# Mutating a minibinder against a bacterial HEPN domain-containing protein

Target, a bacterial HEPN domain-containing protein: MQKIQISERSISRGKVSWEQSQEDLVQAKTKLKTEPQISCLLSVQASINAISSILEANGHFQLPAFSCVEMLDQALQYHTELEEIRSQCYVLDSSLERDVMGNAQQKILSFTTPYARTCHQAGQTVLKSVKNYWKIGPDLSAKT

Starting minibinder: MDIEYILEVRRILREEGVPAAMEYAFEYFKKNSQEYKDGLLTEEEIEEVKRQIRERINRLLKQQ

Backbone model:
Amino acid sequence: MQKIQISERSISRGKVSWEQSQEDLVQAKTKLKTEPQISCLLSVQASINAISSILEANGHFQLPAFSCVEMLDQALQYHTELEEIRSQCYVLDSSLERDVMGNAQQKILSFTTPYARTCHQAGQTVLKSVKNYWKIGPDLSAKT
Amino acid sequence: MDIEYILEVRRILREEGVPAAMEYAFEYFKKNSQEYKDGLLTEEEIEEVKRQIRERINRLLKQQ
Repeated sequence: MQKIQISERSISRGKVSWEQSQEDLVQAKTKLKTEPQISCLLSVQASINAISSILEANGHFQLPAFSCVEMLDQALQYHTELEEIRSQCYVLDSSLERDVMGNAQQKILSFTTPYARTCHQAGQTVLKSVKNYWKIGPDLSAKT
Repeated sequence: MDIEYILEVRRILREEGVPAAMEYAFEYFKKNSQEYKDGLLTEEEIEEVKRQIRERINRLLKQQ
């Protein structure tokens, strides 16, 4: 109902989330070989933080996310080009379903390095699209 | 956002239902919102947070 107001404070909150997403993705890469399950989940975390950065920059509260696709659907109103990453969001969300399945042995078999690399590549695509938002945001880039 | 909270909210929603998931999500908001901790939010804004949490849960349920 109420329009959310954009402010310097909301933009600053978004930038923090955007910076955190980049750090998360770096950590996901370092863990690909040794901890592929953790690497997958960090790729999801990076992607959620990246998409959240757009919502927060536009005045949304910092609420827990429940899926990449849910976050994408909300963020489209601020950056319609995000539709290009929908398939990557589905890939990342599928790893959340794998985490709740079975015992520890099934998780080891489900979370391989090739699978984690697929999640990491999906995360890279998500962050590239969000990076374009931050480059294009004229109010955010008023330093010219 | 911490992935552990995302996994826990999804677990609570699956195992305990919508009211429990909303309560957990609102507790997460209170711990992580500087505006809330600083007392800068009105009661109406707090109710809007609760409404947004409910909407996100509803969107998640429709996707599944």

None of these binders has been made or tested; every structure and binding effect is a prediction.

## Arg14Gln

The binder's Arg14, in helix 1, rests against target Val100. Does Arg14Gln raise predicted binding? It doesn't; it lowers it. The shorter glutamine only grazes Val100, so reach probably matters. The starting design remains the baseline, which changes only when a design improves on it.

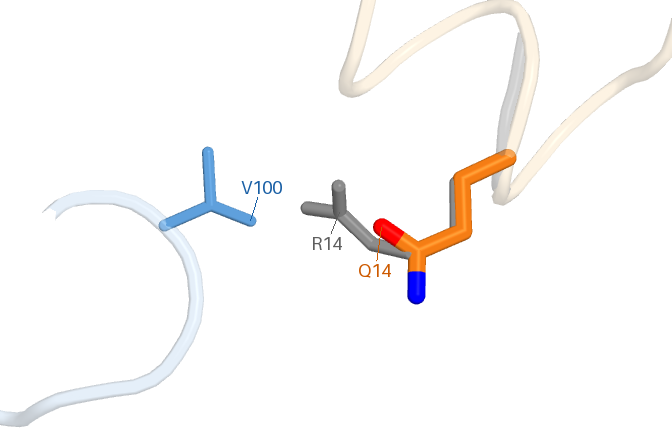
Arg14Gln beside target Val100, with the old side chain gray, the new one orange and target residues blue. Only one of the repeated predictions is pictured each time, with dashes for its possible hydrogen bonds; only those that persist from model to model count as bonds in the text.

## Gln34Glu/Asp38Glu/Arg56Lys

Gln34 and Asp38, in binder helix 3, have no steady partners. Arg56, in helix 4, hydrogen-bonds to the target's Leu63 and Pro64 backbone and forms a salt bridge with its Glu70. Do these mutations favour binding or disfavour it? They favour it, by prediction, and make the new baseline. Both glutamates pair with target Arg9, Glu34 also with Arg13, while lysine keeps the salt bridge but loses the backbone bonds. Better charge matching is plausible, though no mutation is isolated.

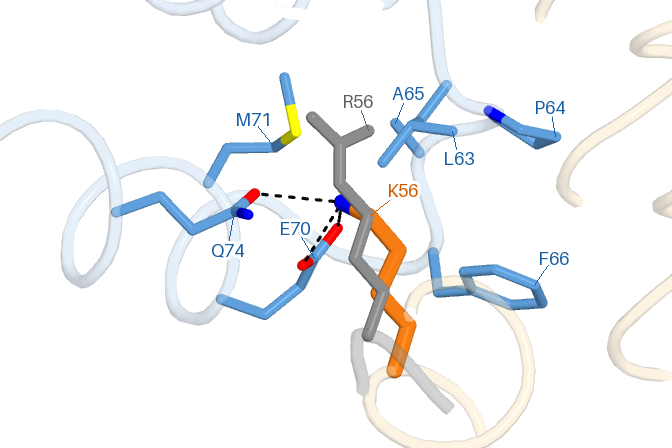
Arg56Lys near target Leu63, Pro64 and Glu70.

## Ile3Val/Ile6Trp/Lys56Trp

In binder helix 1, Ile3 meets target Leu41, Val44 and Gln45, and Ile6 meets Ala65 and Leu96; Lys56 pairs with target Glu70. Is modelled binding gained or reduced? Reduced, greatly. Valine keeps its partners and both tryptophans touch more of the target, but the Glu70 salt bridge disappears. Extra bulk may be a poor substitute for charge.

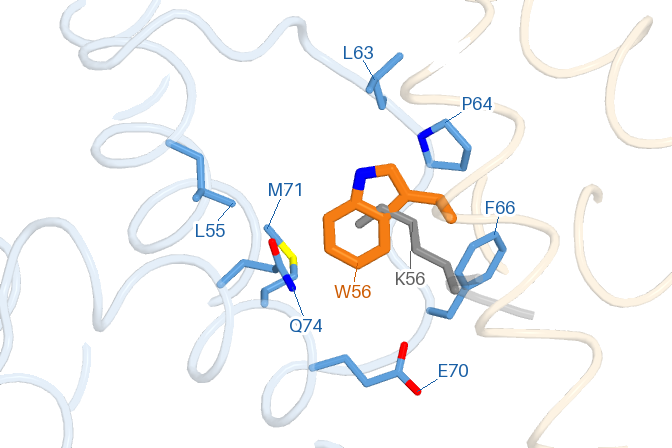
Lys56Trp among target Leu55, Phe66 and Glu70.

## Ala25Ser/Glu35Tyr/Lys56Val

The binder's Ala25, in helix 2, touches target Pro64 and Phe66, while its Glu35 and Lys56 pair with target Arg13 and Glu70. How does this design look for binding? Poor; predicted binding deteriorates sharply. Serine lets go of Pro64, and tyrosine and valine touch the old charged partners without complementing them, a likely cost.

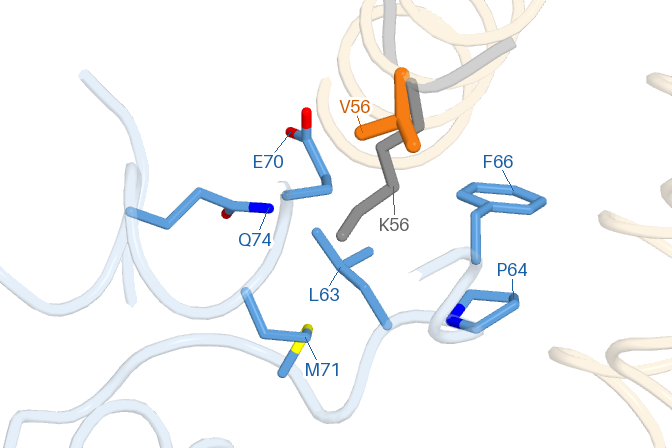
Lys56Val near target Phe66 and Glu70.

## Ile6Glu/Tyr28Glu/Lys56Tyr

The binder's Ile6 and Tyr28 cover target Ala65, Leu96 and Pro64, and its Lys56 pairs with Glu70. Should we expect this design to keep, gain or lose binding? It is likely to lose a great deal. No reliable placement emerges, perhaps because charges now face nonpolar surface and position 56 is neutral.

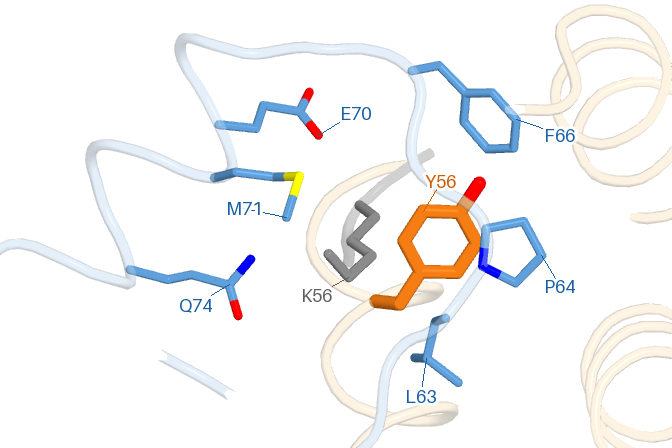
Lys56Tyr with target Leu63, Phe66 and Glu70.

## Ile57Val

Ile57, in binder helix 4, leans on target Phe66. Does Ile57Val undermine what the baseline does well? No, it keeps pace in the prediction, and the baseline stands. Valine still reaches the ring, so the extra carbon seems dispensable.

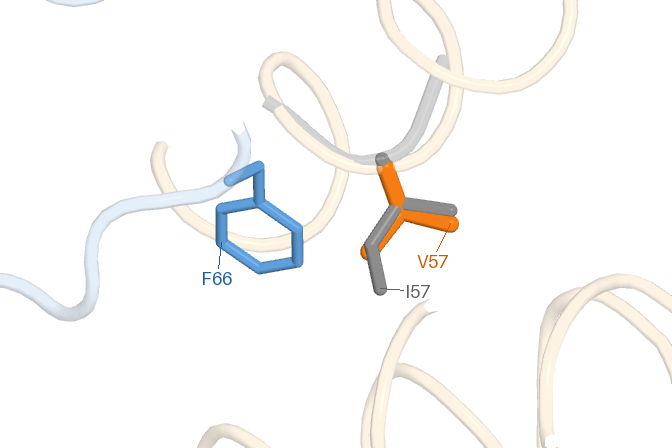
Ile57Val beside target Phe66.

## Leu60Lys

One turn along, the binder's Leu60 also touches target Phe66. Does Leu60Lys raise predicted binding? It does, and it joins the baseline. Lysine keeps that contact, and the binder's Arg10, Tyr28 and Phe29 gain contacts with target Phe66, Leu63 and Phe61, respectively, though others fade. Lysine's hydrocarbon stem may cover the ring while its charge stays in water.

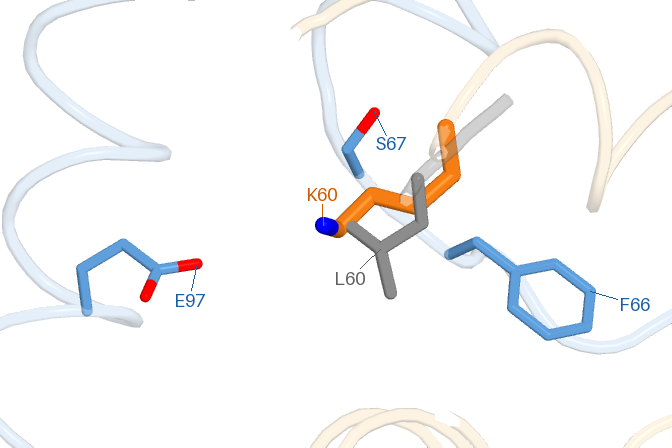
Leu60Lys near target Phe66, Ser67 and Glu97.

## Ile3Val/Ile57Leu

The binder's Ile3 lies against target Leu41, Val44 and Gln45, and its Ile57 against Phe66. Does this pair favour binding or disfavour it? The prediction strongly disfavours it. Valine loses its side-on contact with Gln45 but keeps the backbone hydrogen bond, and leucine still meets Phe66. Such small shifts hardly explain the drop.

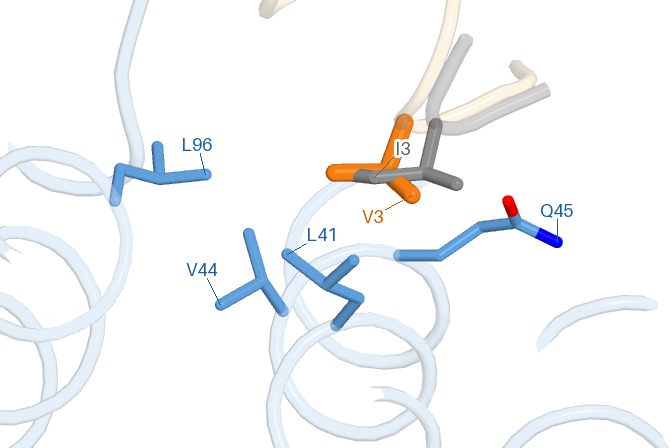
Ile3Val with target Leu41, Val44 and Gln45.

## Ile3Val/Lys56Arg/Ile57Leu

Take that pair again and also replace Lys56, which touches target Leu63, Phe66 and Glu70. Is computed binding gained or reduced against the baseline? Reduced, again heavily. Arginine keeps the Glu70 salt bridge and bonds to the target's Pro64 backbone, so suspicion falls on the repeated pair.

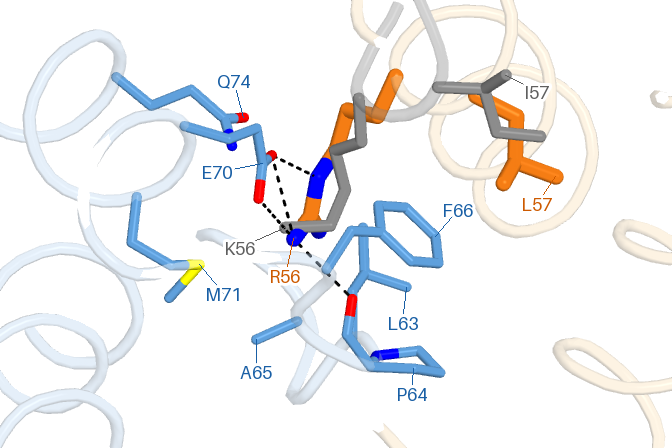
Lys56Arg/Ile57Leu near target Pro64, Phe66 and Glu70.

## Ile6Phe/Ala21Gln

The binder's Ile6 now sits against target Ile48 and Ala65, while its Ala21, in helix 2, just brushes Phe66. How does this design look? Unpromising, with weaker predicted binding. Glutamine reaches Phe66, but the binder shifts, and phenylalanine lands on target Leu41, Val44 and Gln45. The ring may not fit isoleucine's old site.

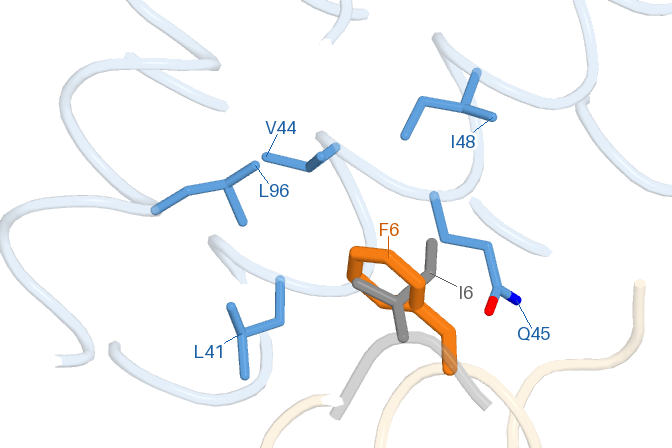
Ile6Phe near target Leu41, Val44 and Gln45, with the old binder laid onto the new pose.

## Ala25Gln/Arg59Asn

The binder's Ala25 touches target Pro64, and its Arg59, in helix 4, lies along Glu70, Asp73 and Gln74. Would we expect binding to be kept, gained or lost? Lost, by a wide margin. The model cannot place the binder with confidence. Glutamine may crowd Pro64, and asparagine removes a positive charge beside acidic residues.

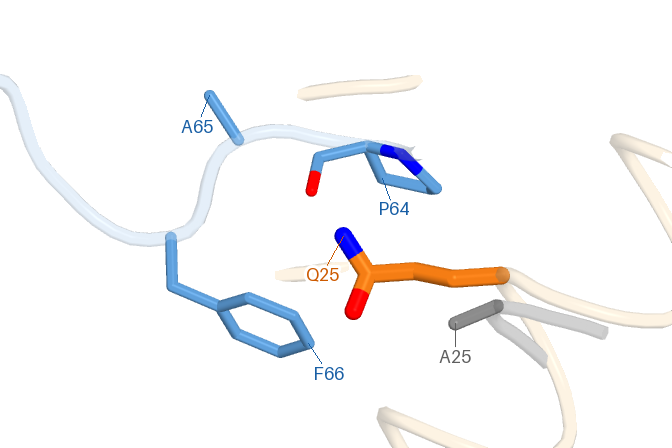
Ala25Gln near target Pro64 and Phe66, with the variant laid onto the earlier pose.

## Ile6Val/Leu41Val/Gln52Arg

The binder's Ile6 contacts target Ile48 and Ala65, its loop residue Leu41 contacts Phe61, and its Gln52 skims Phe61, Leu63 and the target's N-terminus. Do these mutations undermine the baseline? Yes, severely, the prediction says. With no trustworthy complex to inspect, we can only suspect that the shorter valines leave gaps.

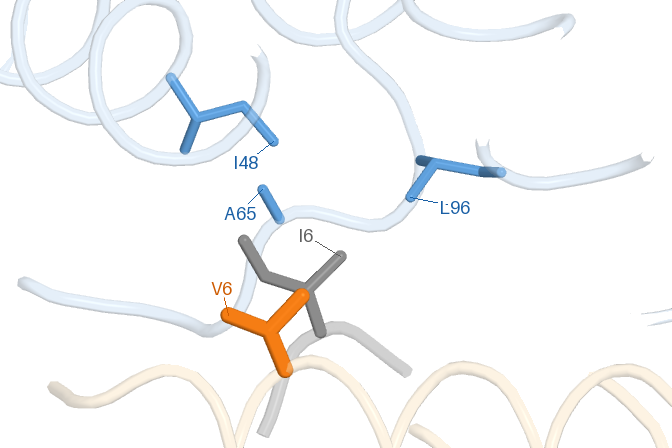
Ile6Val near target Ile48 and Ala65, with the variant laid onto the earlier pose.

## Glu35Trp

Glu35, in binder helix 3, forms salt bridges with target Arg9 and Arg13. Does Glu35Trp raise predicted binding? It doesn't; it lowers it drastically. Tryptophan turns to target Lys3 and Phe61, and the binder's Met1 and Ile3 lose their backbone hydrogen bonds. This lone mutation, like the earlier tyrosine, suggests the acid helps hold the binder in position.

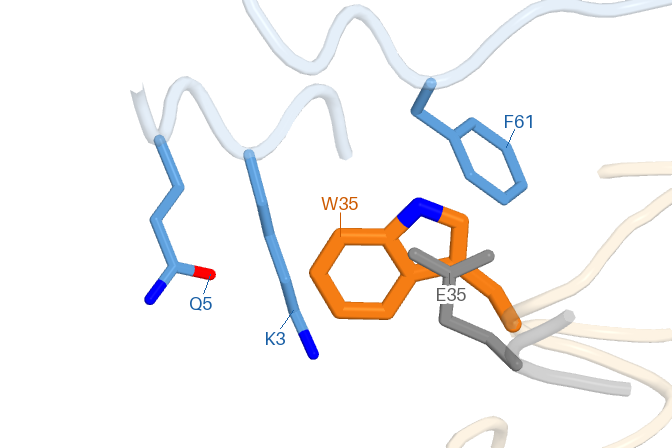
Glu35Trp near target Lys3 and Phe61, with the old binder laid onto the new pose.

## Ile6Asn

Return to the binder's Ile6, against target Ile48 and Ala65. Does Ile6Asn favour binding or disfavour it? It disfavours it, in the model. Asparagine hydrogen-bonds to the Ala65 backbone but gives up Ile48. Since larger, smaller and charged replacements also lost, albeit alongside other mutations, both shape and nonpolar character probably count.

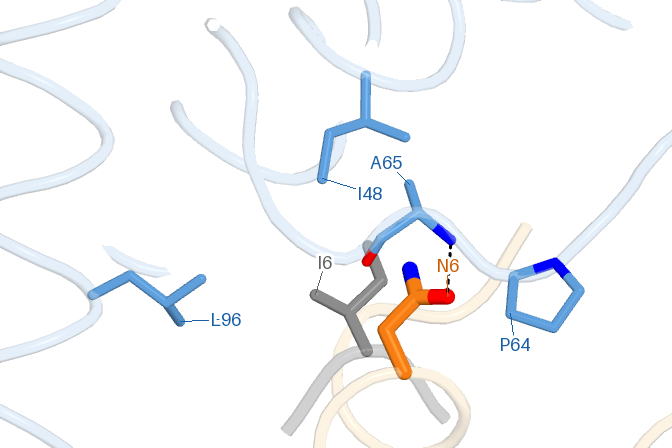
Ile6Asn between target Ile48 and Ala65.

## Tyr5Val/Lys56Arg

Tyr5, in binder helix 1, has no steady partner, and Lys56 pairs with target Glu70. Is predicted binding gained or reduced? Gained, and both mutations enter the baseline. Valine meets target Pro64. Arginine touches Glu70 without a salt bridge but bonds to the Leu63 and Pro64 backbone, while binder Gln52 bonds to the Phe61 backbone. A firmer grip on this loop is plausible, though neither mutation earns the credit alone.

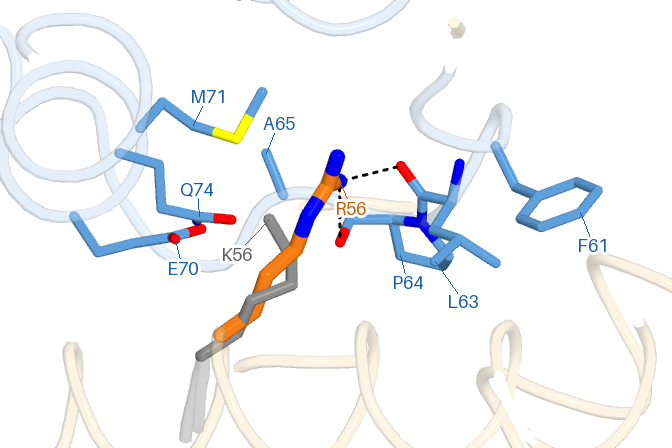
Lys56Arg near target Leu63, Pro64 and Glu70.

## Asp2Tyr/Arg10Glu/Arg56Tyr

The binder's Asp2 hardly reaches target Gln45. Its Arg10 pairs with target Glu97 and bonds to the Phe66 backbone, and its Arg56 holds the same loop. How does this design look? Very poor for predicted binding, and no dependable arrangement is found. Glutamate would probably repel Glu97, and neither arginine remains to grip the backbone.

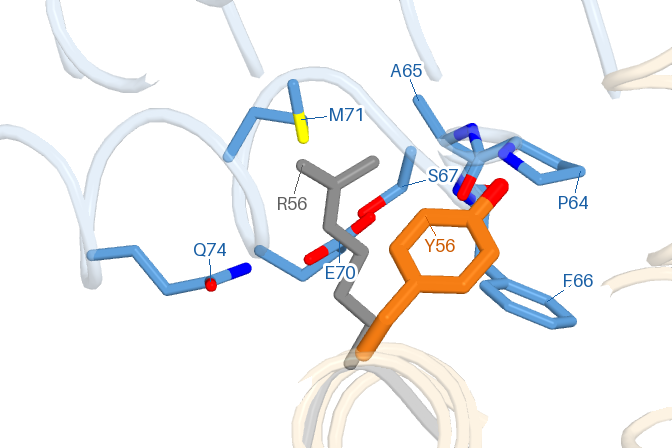
Arg56Tyr near target Pro64, Phe66 and Glu70, with the variant laid onto the earlier pose.

## Ile3Val/Gln52Leu

The binder's Ile3 meets target Leu41, Val44 and Gln45, while its Gln52 touches His60 and bonds to the Phe61 backbone. Is binding expected to hold, grow or fall? It is likely to fall. Valine keeps its contacts; leucine touches Phe61 but cannot make the hydrogen bond. That may be the cost, although every design containing Val3 has lost.

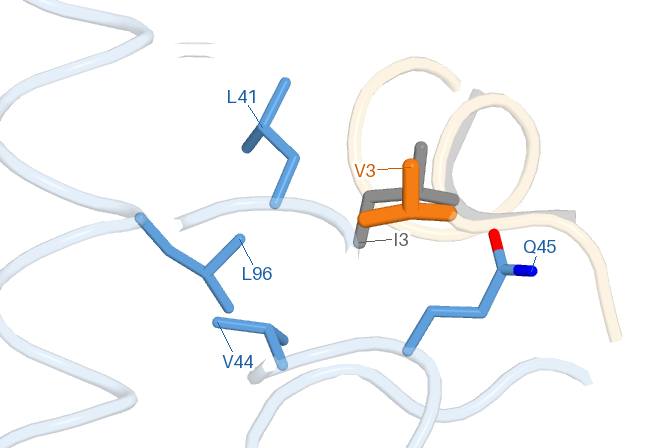
Ile3Val beside target Leu41, Val44 and Gln45.

## Arg10Lys/Glu45Gln

The binder's Arg10 engages target Phe66, Leu96 and Glu97, and its Glu45, in helix 4, only grazes Phe61. Does this pair undermine the baseline? Yes, predicted binding drops steeply. Lysine preserves arginine's interactions and glutamine still grazes Phe61, so the contacts leave the loss largely unexplained.

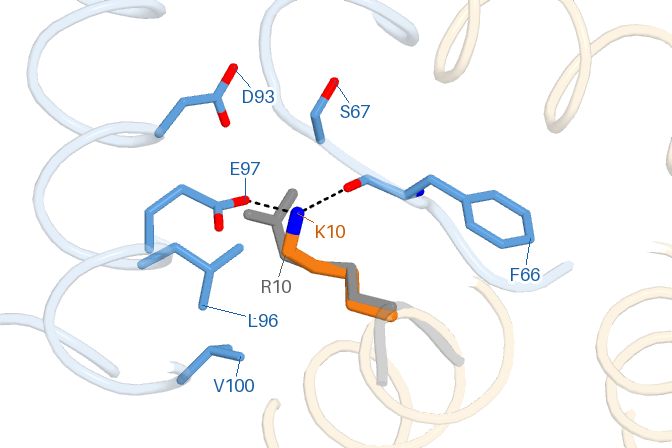
Arg10Lys with target Phe66, Leu96 and Glu97.

## What this target wants

The best design carries Tyr5Val/Gln34Glu/Asp38Glu/Leu60Lys, with Arg56 restored, and its predicted binding is far better than the start's: MDIEVILEVRRILREEGVPAAMEYAFEYFKKNSEEYKEGLLTEEEIEEVKRQIRERINRKLKQQ

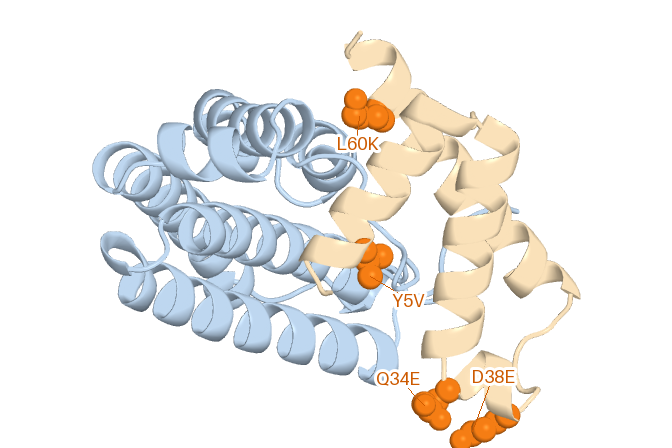
The final complex, target pale blue and binder pale orange, with side chains that differ from the start as orange spheres.

The predictions favour nonpolar cover for the target's Phe61, Leu63, Pro64 and Phe66, supplied by binder residues including Val5, Val9, a small Ala25, Tyr28, Phe29, Leu41 and isoleucine or valine at 57. Lysine beats leucine at 60. Isoleucine is preferred at binder position 6, against target Ile48, and less certainly at 3, against Leu41, Val44 and Gln45.

Around this core, they favour hydrogen bonds to the target's loop backbone from Arg10, Gln52 and Arg56, and matching charges: Arg10 facing target Glu97, arginine or lysine at 56 and arginine at 59 near Glu70, and Glu35 facing Arg9 and Arg13. Glu34 and Glu38 arrived in a predicted gain, but their salt bridges do not persist in the final model.

The predictions argue against an aromatic at 35, a polar or bulky residue at 6, a neutral one at 56 and shortening Arg14 to glutamine. Most of these lessons come from combined mutations, so the firmest are those tested singly: keep Ile6, Arg14 and Glu35, and choose Lys60.